The target was a T9SS type A sorting domain-containing protein from Pedobacter, possibly just one domain of it. The binder was a nanobody, and its site was a set of target strands and neighbouring loops, with a hydrophobic patch bordered by arginines. Every structure and every effect on binding described here was predicted by computation, not measured.

Target sequence: MPEIKANIQPYKPSYMSIGGSGMFNTYSTIPKSATTANGKDKLLSIVKIYPNPVEDQLNIILSIGKDGTQTTIKIIDLLGNEVVTLANERLNAGEQTKSFTIPSRLNAGIYFLRVVAGSESQVKRISVL

Starting nanobody: QWQLVESGGGLVQAGGSLRLSCTASGFISGIYLTGWYRQTAGNEREWVASIFSDGAKTYADSVKGRFTISRDNAKNTVYLQMNSLKPEDTAVYYCAARAPGSHYDSWGQGTPVTVSS

Backbone model:
Amino acid sequence: MPEIKANIQPYKPSYMSIGGSGMFNTYSTIPKSATTANGKDKLLSIVKIYPNPVEDQLNIILSIGKDGTQTTIKIIDLLGNEVVTLANERLNAGEQTKSFTIPSRLNAGIYFLRVVAGSESQVKRISVL
Amino acid sequence: QWQLVESGGGLVQAGGSLRLSCTASGFISGIYLTGWYRQTAGNEREWVASIFSDGAKTYADSVKGRFTISRDNAKNTVYLQMNSLKPEDTAVYYCAARAPGSHYDSWGQGTPVTVSS
Repeated sequence: MPEIKANIQPYKPSYMSIGGSGMFNTYSTIPKSATTANGKDKLLSIVKIYPNPVEDQLNIILSIGKDGTQTTIKIIDLLGNEVVTLANERLNAGEQTKSFTIPSRLNAGIYFLRVVAGSESQVKRISVL
Repeated sequence: QWQLVESGGGLVQAGGSLRLSCTASGFISGIYLTGWYRQTAGNEREWVASIFSDGAKTYADSVKGRFTISRDNAKNTVYLQMNSLKPEDTAVYYCAARAPGSHYDSWGQGTPVTVSS
């Protein structure tokens, strides 16, 4: 079994301190839309992901709520590294099936599949064989 | 720079509950992923649950339906609510966070959880 996190380097701060003191608080920014959380007009839904576990071909059924929605689909490892970008495109409203080849360089294991559509996102766990 | 501190571990009977806390001190802008992991002696750390900055959550199969990850931004804290605990959940629990551009996830000292039968 490959050791995937044994060589974690200490964090070296990349400085974003210009104008940061007093301007940032300990909270994330103000929520953009409180009504989106329970709205009927959901912009993104991951309907199905198959097969899971996956060897080489991954299928994702998405529902997009608006035409022209900028959508990214990425595979992220358990530590948050973005390891594959599967899609970066505008999608129209409706249910769509997307098929992708999983790169052979990706080690077997558990990954996150993250879909970002406009201001919404969803994450599902996938297992890669 | 920020640091993570785990707390809330302890000894609990099987079937019981604990809530773990992962509190960030200092400036926390830019964290997009926080996860919980656990480790028993002699084994690699096992992923337990993760929460993204936009609120998306995911869980390991072994804990799904029993554990809930959540975040309180006002307190700079990510929680792991552990219900229906089993002896197999005995471990030291760690949290880690990921910020853009970092090559390193900071580990805390962990918080031990012991579930007795």

Numbering runs sequentially along each chain, without an antibody scheme.

In the starting model, the nanobody's framework Trp47 lay against target Leu78, Ile110, Phe112 and Arg125. From CDR2, Phe52 covered target Ile76, Phe112, Arg114 and Val123. Binder Asp54 and Asp61 formed salt bridges with target Arg114 and Arg125, respectively, while binder Tyr32, Tyr37 and Arg98 hydrogen-bonded to the target loop running from Leu78 to Asn81. Each step mutated the current lead, meaning the best design up to that point.

## Step 1: L33T

Leu33, in the binder's CDR1, only brushed target Leu78, Leu79, Gly80 and Phe112. Evaluating L33T suggested poorer binding to the target, so the starting design remained the lead. The variant could not be placed with confidence. Threonine is shorter and more polar, and leucine may have suited this greasy patch better despite its light contacts.

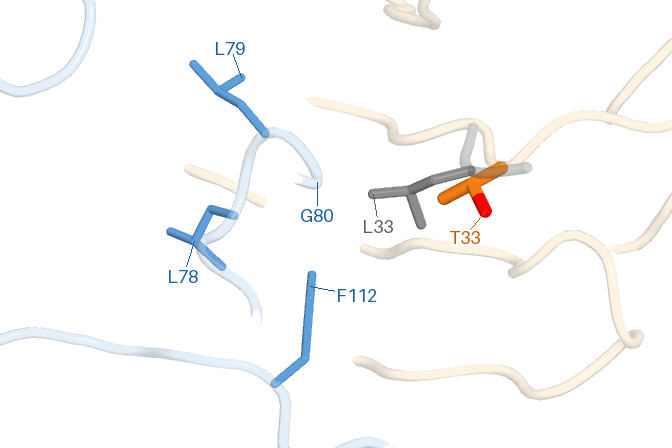
L33T overlaid on the earlier pose, with the old side chain gray, the new one orange, and target Leu78, Leu79, Gly80 and Phe112 blue. In every panel, a dashed line is a polar contact in that particular model; the discussion ignores those that don't recur across predictions.

## Step 2: F27M and D54T

Phe27 in CDR1 had no stable contact with the target, whereas Asp54 in CDR2 paired with target Arg114 and hydrogen-bonded to Ser121. With F27M and D54T on the binder, predicted binding fell below that of the current lead, and both were dropped. No reliable pose emerged. Losing the carboxylate was a plausible cause, though the two mutations were not separated.

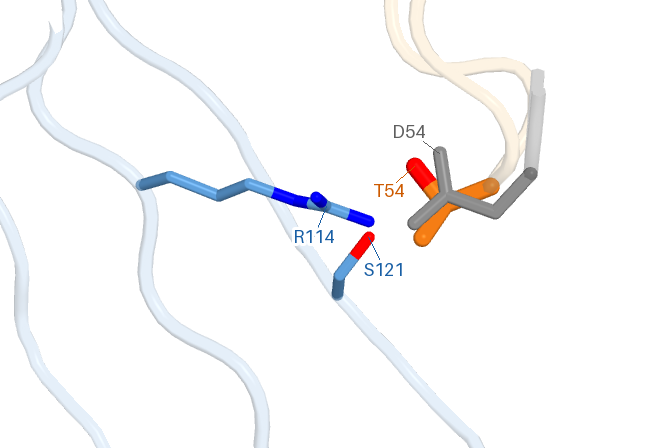
D54T overlaid on the earlier pose, beside target Arg114 and Ser121.

## Step 3: S53D and D105N

Ser53 in CDR2 had no regular partner, and Asp105 in CDR3 just grazed target Ile8. The model indicated that S53D with D105N strengthened the interface, and this variant became the current lead.

The pose shifted, and binder Asp53 formed a salt bridge with target Arg114, while binder Asn105 held no steady contact. An arginine can engage more than one carboxylate, so a second acid beside binder Asp54 made chemical sense. Still, the gain could only be assigned to the pair.

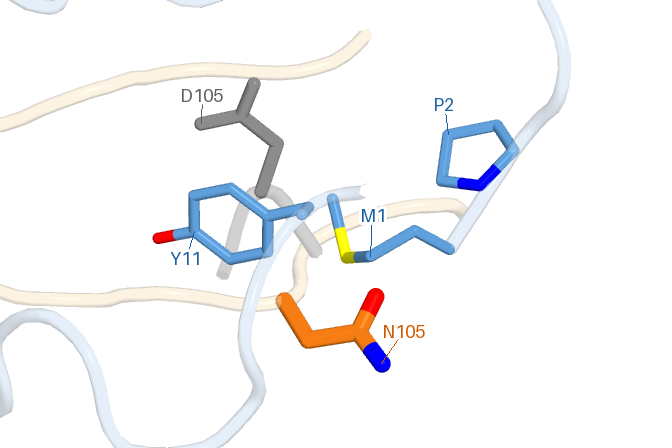
D105N, with the old binder overlaid on the new pose, near target Met1, Pro2 and Tyr11.

## Step 4: S102F and Y104R

In the current lead, neither Ser102 nor Tyr104 of CDR3 touched the target consistently, although the tyrosine had rested on target Gln9 and Pro10 at the start. Calculations on S102F with Y104R suggested essentially unchanged binding, and the lead was retained. The pose moved, but neither new side chain found a partner, which probably explained the indifference.

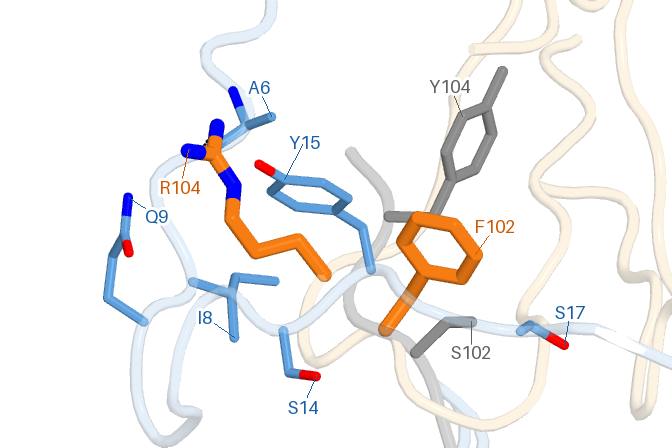
S102F and Y104R, with the old binder overlaid on the new pose, near target Ile8, Gln9, Ser14 and Tyr15.

## Step 5: D54V

D54V replaced the binder aspartate that bonded to target Arg114 and Ser121. Predicted binding went down against the current lead, so the aspartate stayed. The nanobody took a different pose, in which Val54 simply leaned on target Ser121. A valine side chain offers neither charge nor hydrogen bonds, and the new packing apparently did not make up for them.

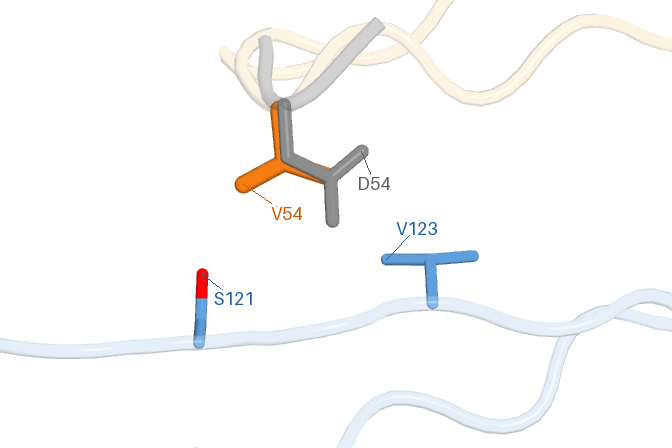
D54V, with the old binder overlaid on the new pose, beside target Ser121 and Val123.

## Step 6: D53K and A56G

Binder Asp53 formed an ion pair with target Arg114, and binder Ala56 sat against target Val123. According to the model, D53K with A56G weakened the interface severely, and neither was kept. The variant had no trustworthy pose. Lysine could have repelled the arginine, while glycine would have removed a packing methyl group and might have loosened CDR2.

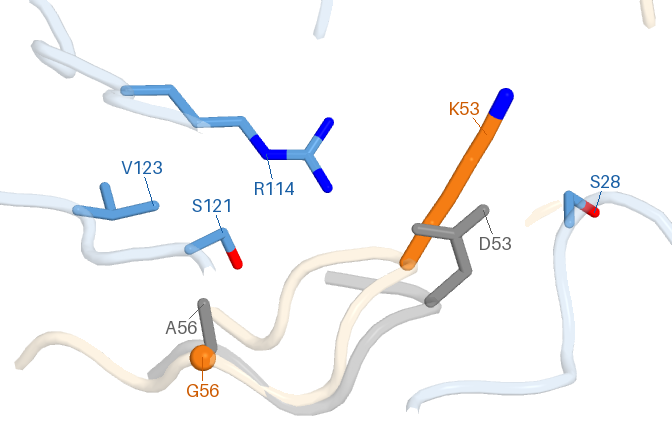
D53K and A56G overlaid on the earlier pose, with target Ser28, Arg114, Ser121 and Val123.

## Step 7: S50M

Ser50 in CDR2 lay against target Phe112. The prediction for S50M was about the same binding, so serine was retained. In a different pose, binder Met50 reached target Leu78 as well as Phe112. The hydrophobic patch seemed to accept a longer, flexible side chain, but the rearrangement may have offset any benefit.

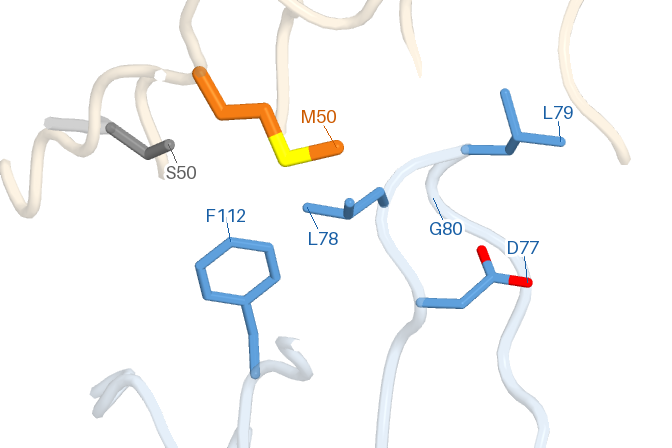
S50M beside target Asp77, Leu78, Leu79, Gly80 and Phe112.

## Step 8: K57A

Lys57 in CDR2 made no lasting contact with the target. With K57A on the binder, predicted binding rose far above that of the current lead, and the variant took its place.

Binder Ala57 itself only skimmed target Val123, but the pose shifted and contacts appeared elsewhere. Binder Tyr32 hydrogen-bonded to target Glu82, binder Ala56 met target Gln122, and binder Thr58 hydrogen-bonded to the backbone of target Arg125. Removing a long, positive side chain may have let CDR2 settle against a target strand that carried its own positive charges, Lys124 and Arg125.

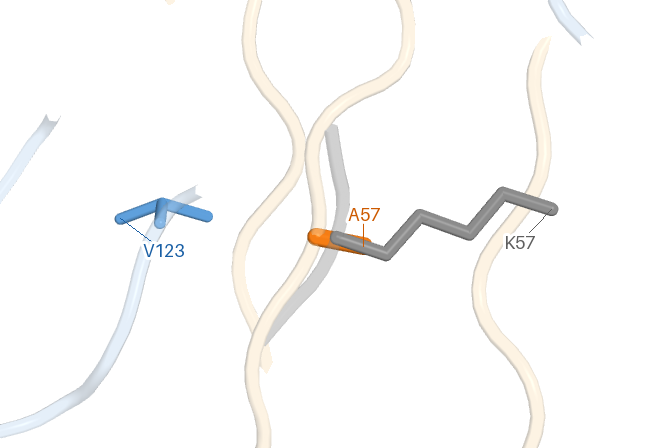
K57A beside target Val123.

## Step 9: Y59W and P100E

Neither Tyr59 in CDR2 nor Pro100 in CDR3 had a steady partner on the target. The model had Y59W with P100E strengthening the interface, and both were carried forward. The pose shifted again, with binder Trp59 just reaching target Arg125 and binder Glu100 making no stable contact. These contacts did not explain the gain or show which mutation supplied it.

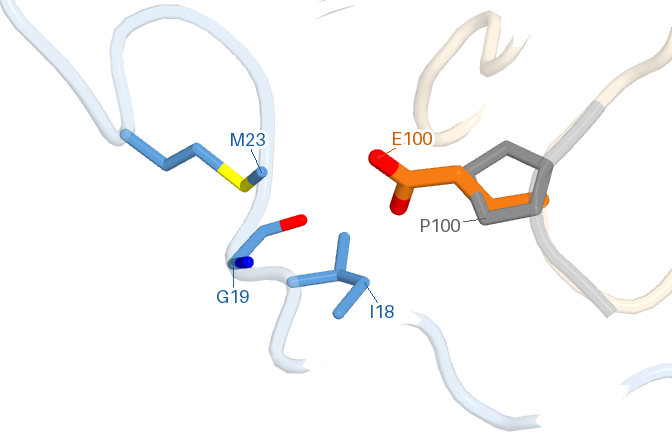
P100E, with the old binder overlaid on the new pose, near target Ile18, Gly19 and Met23.

## Step 10: E100F and H103S

Glu100 and His103 of CDR3 both lacked consistent target contacts. Assessing E100F with H103S suggested little change in binding, and the current lead stood. Despite a shift in pose, neither replacement engaged the target. That an aromatic could stand in for the acid hinted that charge at binder position 100 mattered little.

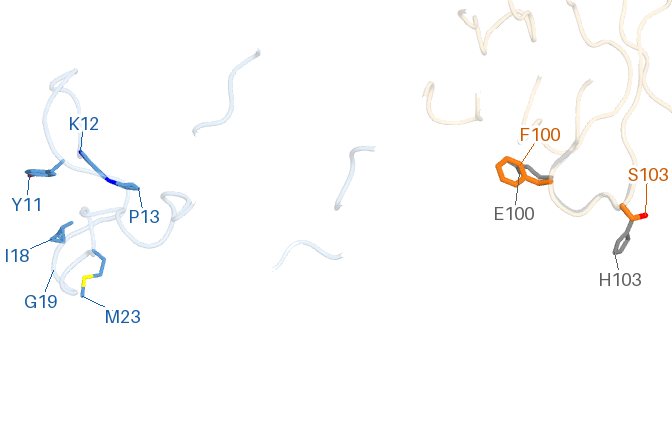
E100F and H103S near target Tyr11, Lys12, Pro13, Ile18, Gly19 and Met23.

## Step 11: D54N

D54N put an amide in place of the binder carboxylate that held target Arg114 and Ser121. Computed binding dropped far below that of the current lead, and the mutation was discarded. In a different pose, binder Asn54 hydrogen-bonded to the backbone of target Ser121, with no salt bridge. Asparagine has nearly the shape of aspartate, so this pointed to the charge as the important feature, consistent with the threonine and valine variants.

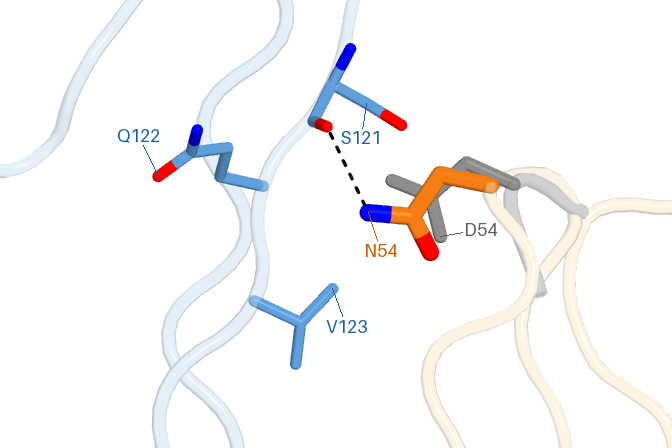
D54N, with the old binder overlaid on the new pose, beside target Ser121, Gln122 and Val123.

## Step 12: H103Y

His103 in CDR3 had no settled contact with the target. In the model, H103Y left the interface about as strong as before, so histidine stayed. The pose shifted, but the tyrosine found no partner either. As in steps 4 and 10, this stretch of CDR3 appeared to contribute little directly.

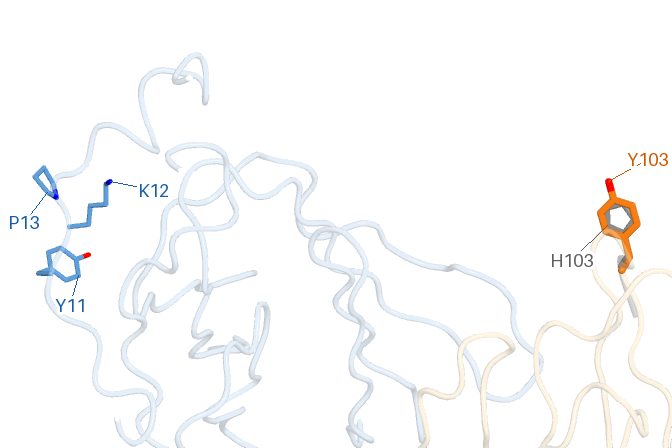
H103Y near target Tyr11, Lys12 and Pro13.

## Step 13: A57T and W59Y

Binder Ala57 and Trp59 made only glancing contact with target Val123 and Arg125, respectively. Modelling A57T with the reversion W59Y suggested much poorer binding, and the current lead was kept.

The nanobody adopted a different pose, with its Thr57 lacking a stable contact and its Tyr59 making a backbone hydrogen bond to target Arg125. A branched threonine may have hindered the seating that alanine allowed, which would fit the result with lysine. The loss of tryptophan could also have contributed.

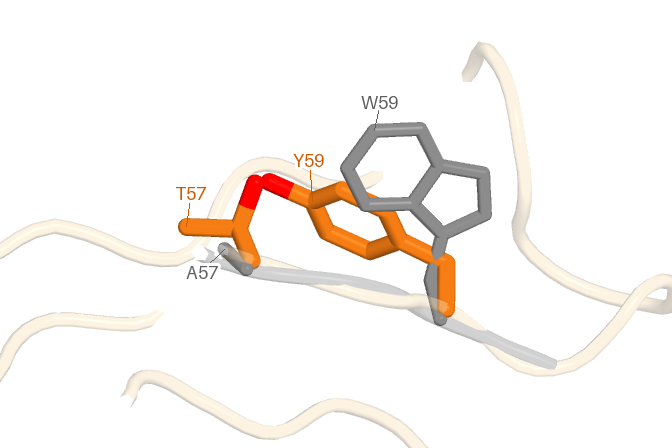
A57T and W59Y, with the old binder overlaid on the new pose and no target residue near enough to draw.

## Step 14: D53Y and G55F

Binder Asp53 was salt-bridged to target Arg114, while Gly55 in CDR2 had no regular contact. D53Y with G55F sent predicted binding sharply down against the current lead, and neither was retained.

In the shifted pose, binder Tyr53 and Phe55 scarcely reached target Arg114 and Ser121, respectively. Target Arg114 also lost its packing with binder Phe52 and its salt bridge with binder Asp54. Binder Tyr32 traded its hydrogen bond to target Glu82 for one to the backbone of Gly80. Together, the bulky rings seemed to have disrupted the whole arrangement around the arginine.

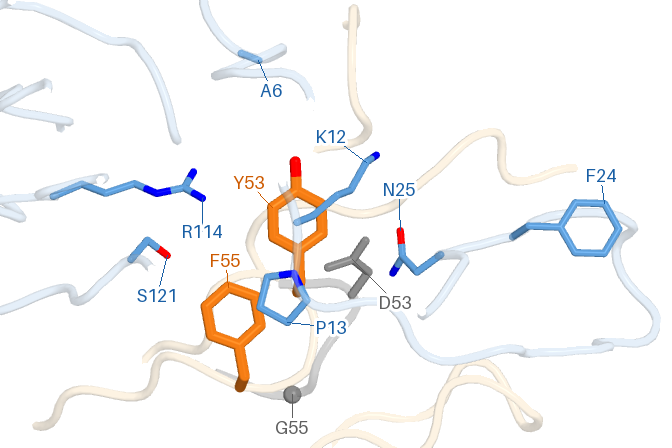
D53Y and G55F with target residues including Phe24, Asn25, Arg114 and Ser121.

## Step 15: S50L and D53W

Binder Ser50 rested on target Phe112, and binder Asp53 paired with target Arg114. The model indicated that S50L with D53W greatly weakened the interface, so the lead did not change. No dependable pose was found. Since methionine had been tolerated at binder position 50, suspicion fell more on replacing the acid with tryptophan, although branched leucine might also have fitted poorly.

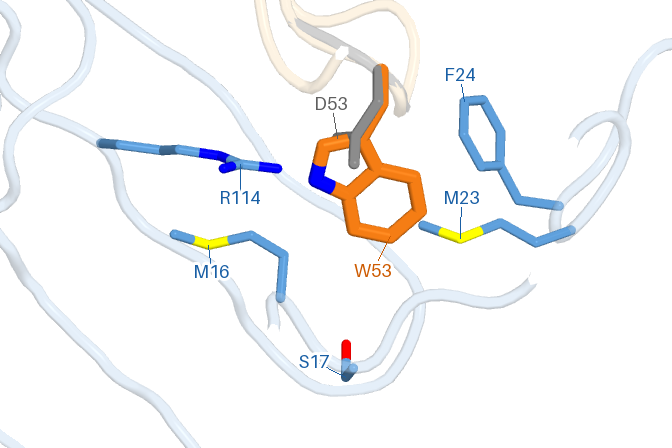
D53W overlaid on the earlier pose, with target Met16, Ser17, Met23, Phe24 and Arg114.

## The best design

The lead from step 9 was the best overall, with far better predicted binding than the start and a confidently modelled interface. It carried S53D, K57A, Y59W, P100E and D105N.

Final nanobody: QWQLVESGGGLVQAGGSLRLSCTASGFISGIYLTGWYRQTAGNEREWVASIFDDGAATWADSVKGRFTISRDNAKNTVYLQMNSLKPEDTAVYYCAARAEGSHYNSWGQGTPVTVSS

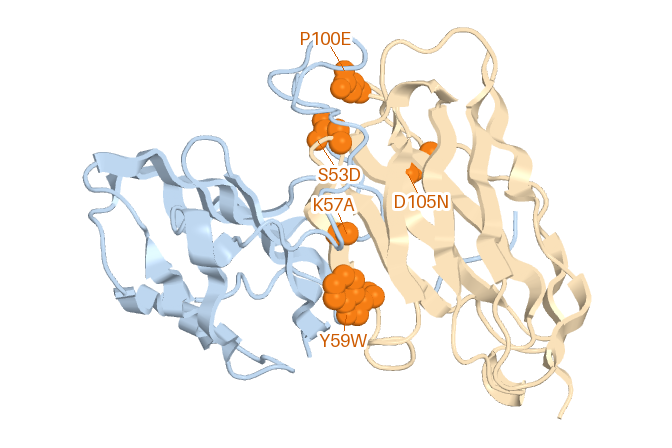
The final complex, with the target pale blue, the binder pale orange and the side chains that differ from the start as orange spheres.

## What this target wanted

The predictions favored acids facing the target's arginines: binder Asp53 and Asp54 at Arg114, and binder Asp61 at Arg125. The case was firmest for binder Asp54, where single mutations isolated the effect. Binder Asp53 was only changed alongside other residues, and Asp61 was never varied.

Between the arginines, the binder's aromatic Trp47 and Phe52 covered the hydrophobic patch around target Phe112, helped by binder Leu33, Ser50 and Thr58, while binder Ala56 lay on target Gln122 and Val123. Binder Tyr32, Tyr37, Arg98 and, in the final model, Asn105 supplied hydrogen bonds to the target loop from Leu78 to Glu82.

On the binder, the predictions also favored a small alanine at 57 and leucine over threonine at 33, and they tolerated varied side chains at 102 to 104. They argued against neutralizing Asp54, against lysine at 57, and against variants that brought positive charge or bulky rings into the CDR2 turn facing target Arg114.